The target is L-2,4-diaminobutyric acid acetyltransferase from Pseudonocardia, an enzyme of ectoine biosynthesis. The sequence used here may be just one domain of it.

Target sequence: MAAPVESPVLARPNIGEELTIGHPEVSDGVACWRIAEATGVLDLNSRYAYLLWCRDFAATSVVARHGGDVIGFVTGFRRPEVPSTLVVWQVGVDAAARGRGVAAAMLDALFDRVPGVDHLEATVTPDNTGSIALFNRFAERRGAPVHRGELFGAELLGNGHAPEILFRIGPVGR

The site spans helices, loops and strands, mixing small and hydrophobic side chains with charged ones. The binder is an antibody Fv with a heavy and a light chain.

Starting design: VH: QVQLVQSGAEVKKPGASVKVSCKAFGYTFTSYYIHWVRQAPGQGLEWVGWINPYSGATNYAQKFQGRVTMTRDTSISTAYMELSRLRSDDTAVYYCARTKPKSQLLVIWGQGTMVTVSS VL: DIQMTQSPSSVSASVGDRVTIACRASESLVFVLNWYQQRPGKAPQLLIYAAEYLHSGVPSRFSGSGSGTDFTLTINSLQPEDFATYYCQQNYDEPYTFGGGTKLEIK

Modelled complex:
Amino acid sequence: MAAPVESPVLARPNIGEELTIGHPEVSDGVACWRIAEATGVLDLNSRYAYLLWCRDFAATSVVARHGGDVIGFVTGFRRPEVPSTLVVWQVGVDAAARGRGVAAAMLDALFDRVPGVDHLEATVTPDNTGSIALFNRFAERRGAPVHRGELFGAELLGNGHAPEILFRIGPVGR
Amino acid sequence: QVQLVQSGAEVKKPGASVKVSCKAFGYTFTSYYIHWVRQAPGQGLEWVGWINPYSGATNYAQKFQGRVTMTRDTSISTAYMELSRLRSDDTAVYYCARTKPKSQLLVIWGQGTMVTVSS
Amino acid sequence: DIQMTQSPSSVSASVGDRVTIACRASESLVFVLNWYQQRPGKAPQLLIYAAEYLHSGVPSRFSGSGSGTDFTLTINSLQPEDFATYYCQQNYDEPYTFGGGTKLEIK
């Protein structure tokens, strides 16, 4: 489930010179949870889940920092049955940092740092125009085909949750 | 009740500037983008740009770059659009609109502000 | 900029008719294409997003389809309140351009 990305056009963020992107530390999970909660967009998981992700899936995740503060994150994992596929689970950007290309920068940095992957998958709800553009622009920049289709129907997700549309991108050339 | 209330109609001469306000009610002003869309009489809709009220970041359609400035005052939950060096073809209704949560879809619209530019 | 071309520019129809409105984009939108309804003297209102999904509260007689560059809005069994102007809009790339509109008139 991907966060809204307000402007995916920027491959280079315009949030100033102190932006860094790297793998999370365990304690970054608190900031990831706070960003996810504050968006009102992401399916919010327990703080425990974000701490676990920042520990055990650090190698397939990134955080963006500005001035030492976490302002964005991507949580991901390899598909266990298809380990050449990187799944992007959530993308979150702090409200103050939205519209400045941070999500696109994080996605590029993540994919380039995870060895042995040639496909990227994510799911988005249909009204998440920012995330749809984010993932399709990633595919365009990489000259990669995109396969799309409903993966999880609304009835499976329950409680009025919109269906989740799969974006499977690849193979991505080096 | 969530709503956007815009300032009243303006009559301007060519070469002047206009500043239209858009006051937000019933929601957290800084949590959603505000877009500006205009409509000349008898014509279609034209996207002008957006502002992120939290950060003040903006993006404008290239046609308006250099003539439009979008600002906001978070203390009174108000967005502004200023258009300078007005021409007669800037005569239009100017709308502000707020996005749907999670998207750039425009679901809450102001009532519109007629700006008339005449010599 | 992505240009959006709507056709027809106007259509005259009777209550109960089926009406189809076309929208073509100059570049692929994937499916990031929306439809807005504007009644005379009113602000636009969202009808359909992502080509085919109805916005909350929109009657099921409205439907959308298409992907890539070619999209349609269909109104089945036209009602008196449906006489309005309809605009497509893309949200794929800024500027978020609108089509020229299709005015739907009764008769």

Every structure and binding outcome here is a computer prediction, not a measurement. Residues are numbered sequentially along each chain, and each variant is compared with the parent, the best design so far.

What's the binding verdict on heavy Asn52Asp/Tyr54Lys/Ala57Val/Thr99Val?

Result: Unfavorable, with far weaker predicted binding. In the parent's CDR-H2, heavy Tyr54 rests against target Ala95 and Ala96, while heavy Asn52 grazes target Ala95 and Arg98. Heavy Ala57 and Thr99 make no lasting contact. The variant cannot be placed reliably on the target. Swapping a ring for a charge beside two alanines may be costly, but no single edit can be blamed.

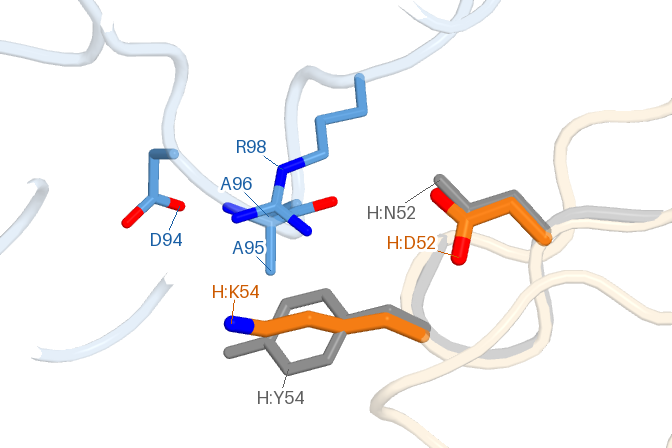
Heavy Asn52Asp/Tyr54Lys overlaid on the parent's pose near target Ala95, Ala96 and Arg98, with old side chains gray, new ones orange and target residues blue. Here and below, any dashes link polar atoms that lie close in one sampled model; the discussion ignores those that don't recur across predictions.

Does heavy Ser55Trp/Lys102Trp with light Phe31Asp/Tyr92His gain or lose affinity?

Result: It loses predicted affinity. In the parent, light Phe31 in CDR-L1 lies against target Ile132, Arg148 and Phe167, and light Tyr92 in CDR-L3 hydrogen-bonds to target Asn136, Arg137 and Glu140. Heavy Lys102 meets target Val41, while heavy Ser55 only skims the surface. Aspartate seems a poor match for the largely hydrophobic patch, though the variant yields no dependable structure to check.

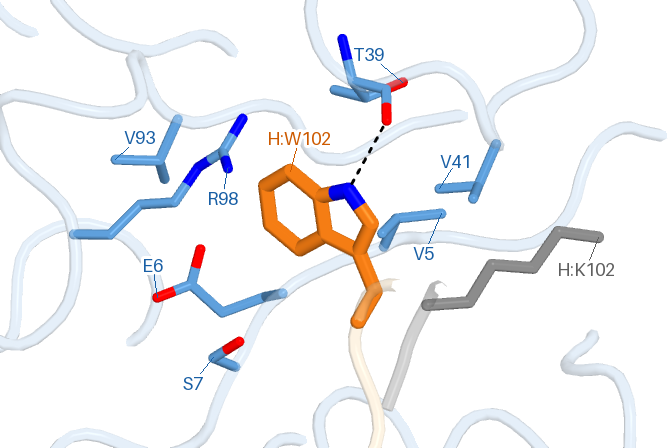
Heavy Lys102Trp near target Thr39, Val41 and Arg98.

Is light Phe31Pro a help, a hindrance or neither?

Result: A hindrance to predicted binding. The ring that covers target Ile132 and Phe167 is gone, and the binder's placement becomes uncertain. Lost hydrophobic contact is a likely cause, and proline may also distort the loop.

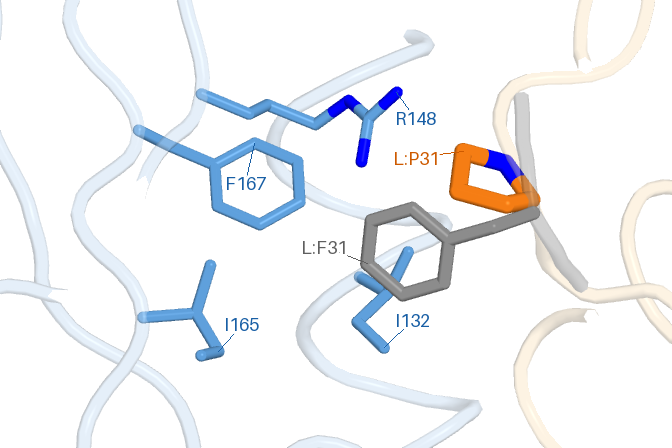
Light Phe31Pro beside target Ile132, Arg148, Ile165 and Phe167.

What's the verdict on heavy Lys102Asn?

Result: Favorable, with stronger predicted binding, so this becomes the parent. The CDR-H3 residue keeps its contact with target Val41 and adds target Pro4, while light Asp93 stops packing against target Arg137. A short, neutral side chain may sit more comfortably by these nonpolar residues than a long, charged one.

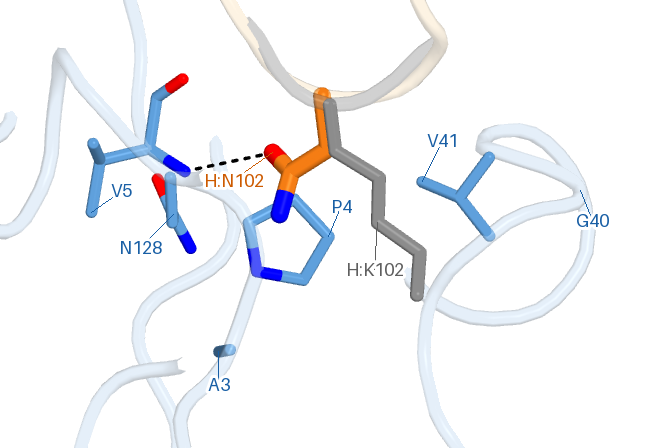
Heavy Lys102Asn near target Pro4, Val41 and Asn128.

Does heavy Ser55Asp gain or lose affinity?

Result: Neither; predicted affinity is about the same, and the parent stays. This CDR-H2 position trades contact with target Ala96 for a salt bridge to target Arg100, and heavy Pro101 picks up target Val41. The new charge pair may only just repay the cost of shedding water.

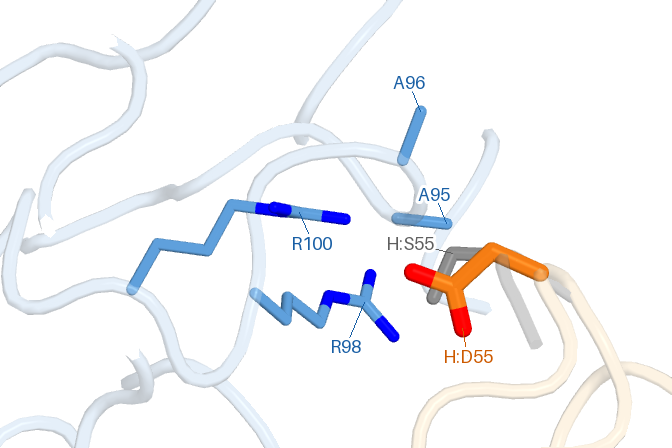
Heavy Ser55Asp near target Ala96 and Arg100.

Does heavy Tyr54Leu help or hinder?

Result: Neither, really, for predicted binding, so the edit is not kept. Leucine rests on target Ala95 and Ala96 just as tyrosine does, suggesting that a nonpolar surface is enough here, with or without a ring.

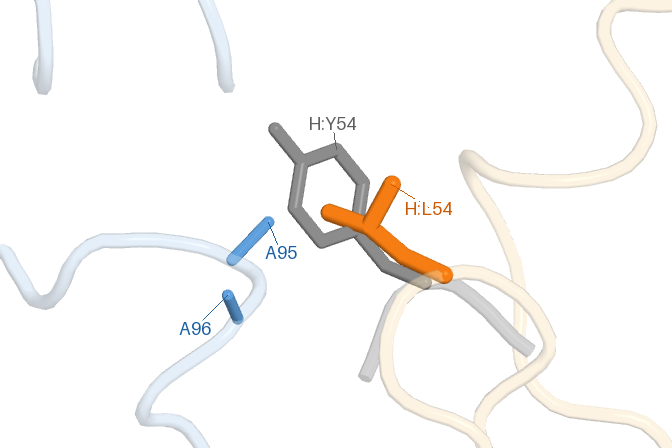
Heavy Tyr54Leu beside target Ala95 and Ala96.

How does binding fare with heavy Asn102Ile and light Tyr92Ser?

Result: Unfavorably, with much weaker binding predicted. The parent has heavy Asn102 against target Pro4 and Val41, and light Tyr92 bonded to the target helix carrying Asn136 and Glu140. Serine is probably too short to do tyrosine's job, but the variant has no trustworthy pose and either edit could be responsible.

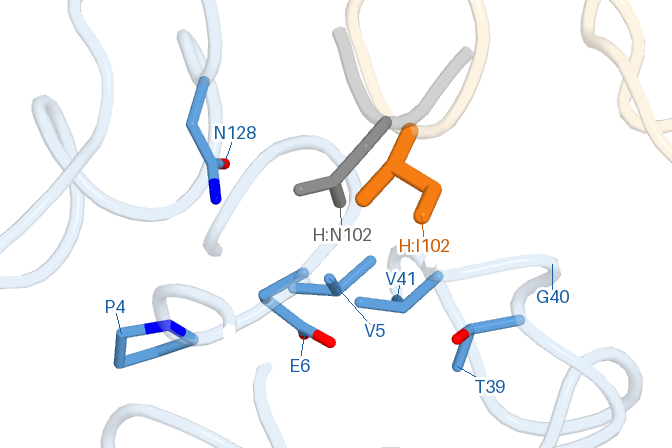
Heavy Asn102Ile near target Pro4, Val41 and Asn128.

Does heavy Trp50Val/Asn52Tyr gain or lose affinity?

Result: It gains predicted affinity and becomes the parent. In CDR-H2, heavy Asn52's hydrogen bond to the backbone of target Ala95 gives way to a tyrosine that leans on that alanine and hydrogen-bonds to target Arg98. Heavy position 50 goes from touching target Ser7 to merely brushing Pro8, and heavy Asn102 leaves target Pro4. Tyrosine's ring and hydroxyl plausibly suit this mixed surface, though the edits are not tested separately.

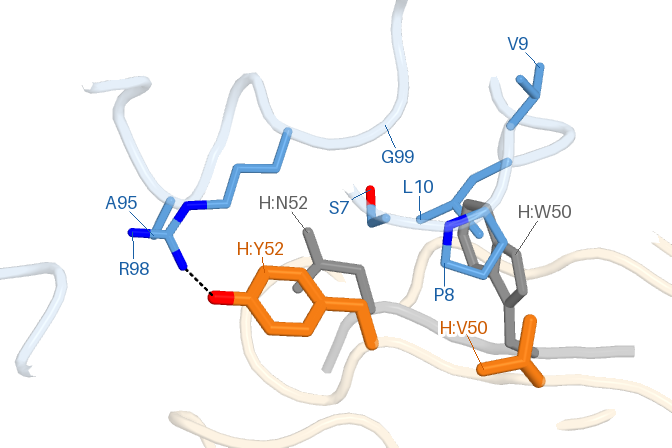
Heavy Trp50Val/Asn52Tyr near target Ser7, Pro8, Ala95 and Arg98.

Is heavy Ala57Val/Gln104Asp a help or a hindrance?

Result: A hindrance to modelled binding. The binder shifts, and heavy position 57 in CDR-H2 gives up target Leu10 for glancing contact with Arg98 and Arg100. In CDR-H3, heavy Asp104 keeps the backbone hydrogen bond to target Thr129 but lacks glutamine's contact with target Pro8. Packing seems to be lost with little in return.

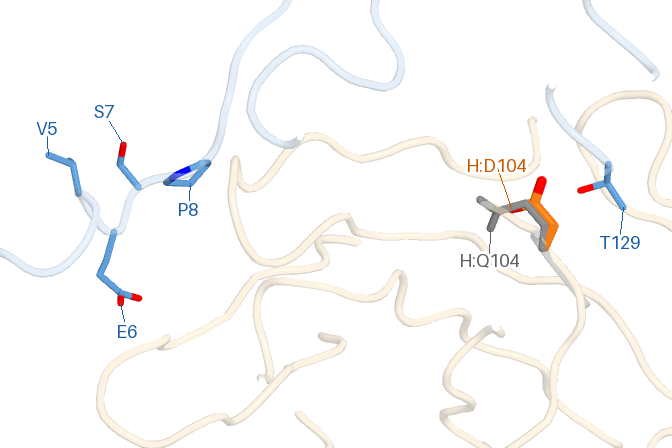
Heavy Gln104Asp near target Pro8 and Thr129.

What's the verdict on heavy Asn102Lys/Gln104Gly?

Result: Unfavorable, with weaker predicted binding. Heavy Lys102 touches target Ala3 and Val41 but lacks the hydrogen bond that asparagine makes to target Asn128 in this parent. Heavy Gly104 holds target Thr129 through the backbone but loses Pro8, and heavy Tyr52 comes off target Ala95. Any of these losses could matter, as could glycine's flexibility.

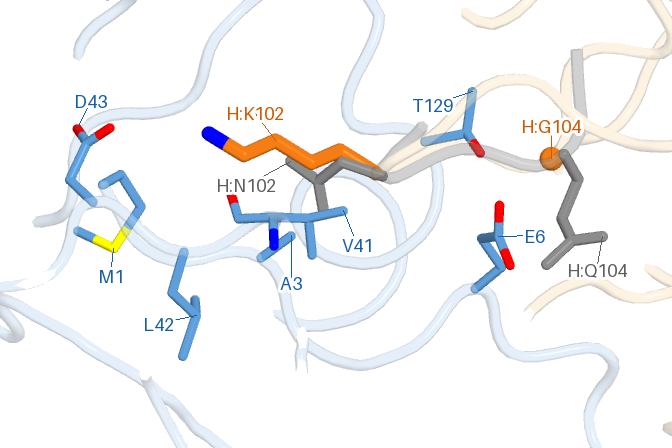
Heavy Asn102Lys/Gln104Gly near target Ala3, Val41 and Thr129.

Does affinity rise or fall with heavy Val50Trp/Ala57Val/Thr99Ser/Gln104Asp?

Result: Predicted affinity rises, and all four edits enter the parent. The binder shifts, with heavy Asp104 forming a salt bridge to target Arg98 while heavy Trp50 and Tyr33 press against that arginine. Heavy Tyr33 also touches target Ala95 and hydrogen-bonds to its backbone. Heavy Val57 only grazes target Ala96, and heavy Ser99 has no stable contact.

The costs include heavy Tyr52's hydrogen bond to target Arg98, heavy Tyr54's contact with target Ala95 and heavy Lys100's salt bridge to target Asp127. Since heavy Ala57Val/Gln104Asp alone loses against the same parent, the difference lies in adding heavy Val50Trp, Thr99Ser or both. Tryptophan may help settle the arginine where the aspartate can reach it.

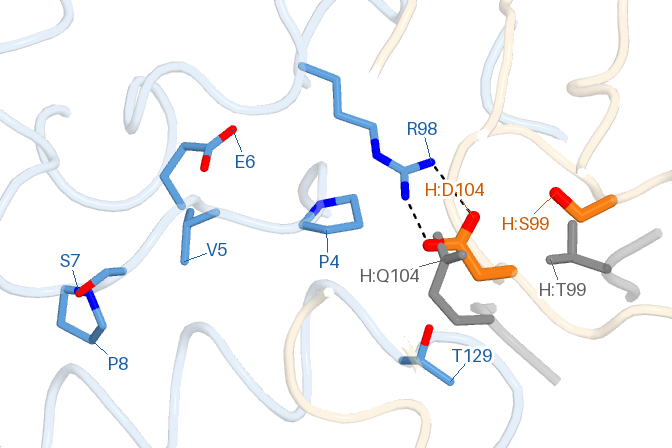
Heavy Thr99Ser/Gln104Asp near target Pro8, Arg98 and Thr129.

Does heavy Tyr52His/Asn102Lys with light Phe31Trp/Tyr96Trp help or hinder?

Result: It hinders predicted binding. Light Trp31 keeps the hydrophobic patch and adds target Arg148 and a hydrogen bond to the backbone of target Pro126. However, light Trp96 loses tyrosine's hydrogen bond to target Arg98, and heavy His52 loses target Ala96. Heavy Lys102 exchanges the bond to target Asn128 for contacts with Leu42 and Thr129. The losses apparently outweigh the gains, though each edit's share is unknown.

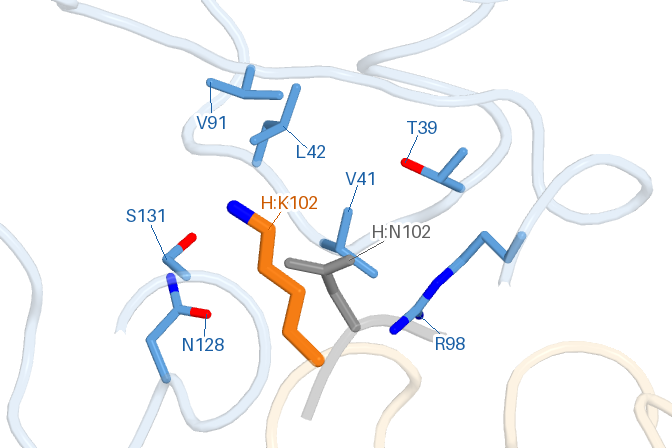
Heavy Asn102Lys near target Val41, Leu42 and Asn128.

What's the verdict on heavy Leu105Ile with light Phe31Asn/Asn91Tyr/Asp93Glu?

Result: Unfavorable, with far weaker computed binding. In the parent, heavy Leu105 touches target Asp127, light Asn91 touches target Thr129, and light Asp93 pairs with target Arg137. No convincing complex emerges for the variant. A polar residue at light 31 and extra bulk at light 91 are both suspects.

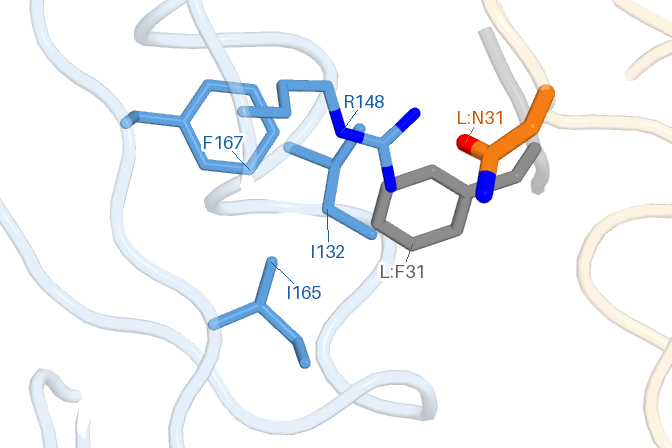
Light Phe31Asn beside target Ile132, Ile165 and Phe167.

Does heavy Tyr52Asn/Asn102Ile with light Phe31Val/Asp93Glu gain or lose affinity?

Result: It loses a great deal of predicted affinity. Light Val31 hardly reaches the hydrophobic patch, and heavy Ile102 touches target Asn128 without a hydrogen bond. Heavy Asn52 bonds to the backbone of target Ala95, but in the shifted pose heavy Tyr33 loses that alanine and heavy Trp50 loses target Arg98. Light Glu93 preserves the salt bridge to target Arg137, making it the least likely culprit.

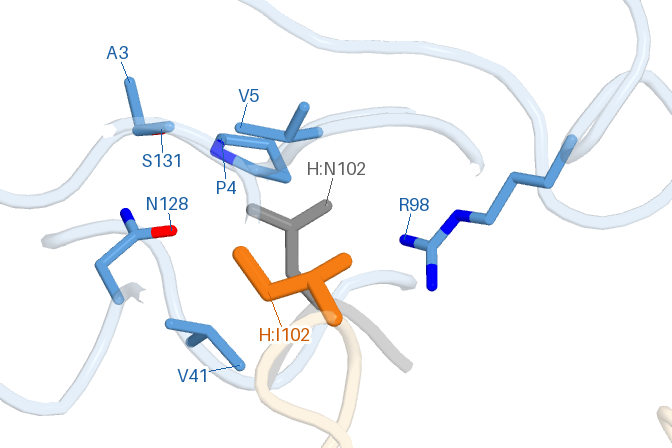
Heavy Asn102Ile near target Val41 and Asn128.

The best design overall carries heavy Asn52Tyr/Ala57Val/Thr99Ser/Lys102Asn/Gln104Asp, with heavy Trp50 restored and the light chain unchanged. It is predicted to bind far better than the start, with moderate confidence in the modelled interface.

Final design: VH: QVQLVQSGAEVKKPGASVKVSCKAFGYTFTSYYIHWVRQAPGQGLEWVGWIYPYSGVTNYAQKFQGRVTMTRDTSISTAYMELSRLRSDDTAVYYCARSKPNSDLLVIWGQGTMVTVSS VL: DIQMTQSPSSVSASVGDRVTIACRASESLVFVLNWYQQRPGKAPQLLIYAAEYLHSGVPSRFSGSGSGTDFTLTINSLQPEDFATYYCQQNYDEPYTFGGGTKLEIK

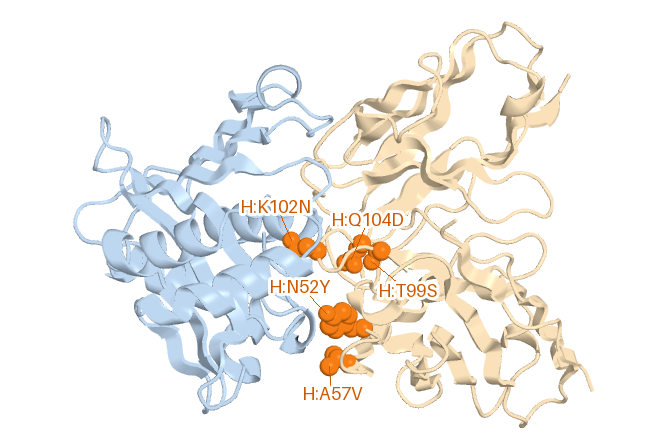
The whole final complex, with the target pale blue, the binder pale orange and side chains that differ from the start as orange spheres.

So what does this target want? The predictions favor surrounding target Arg98 with aromatic and acidic side chains: heavy Tyr33, Trp50 and Asp104, plus light Glu94 and Tyr96. They favor heavy Tyr52 over target Ala95 and Ala96, and a compact, neutral asparagine at heavy 102 beside target Val41 and Asn128. Heavy 54 and 55 look more forgiving, accepting leucine and aspartate respectively in an earlier parent.

On the light chain, they favor keeping Phe31 against target Ile132, Ile165 and Phe167, and light Tyr92 and Asp93 along the target helix bearing Asn136 and Arg137. The changes to avoid are proline at light 31 and, on the weaker evidence of combined edits, small or polar residues there, replacements for light Tyr92, and hydrophobic residues at heavy 102, where lysine also fares worse than asparagine.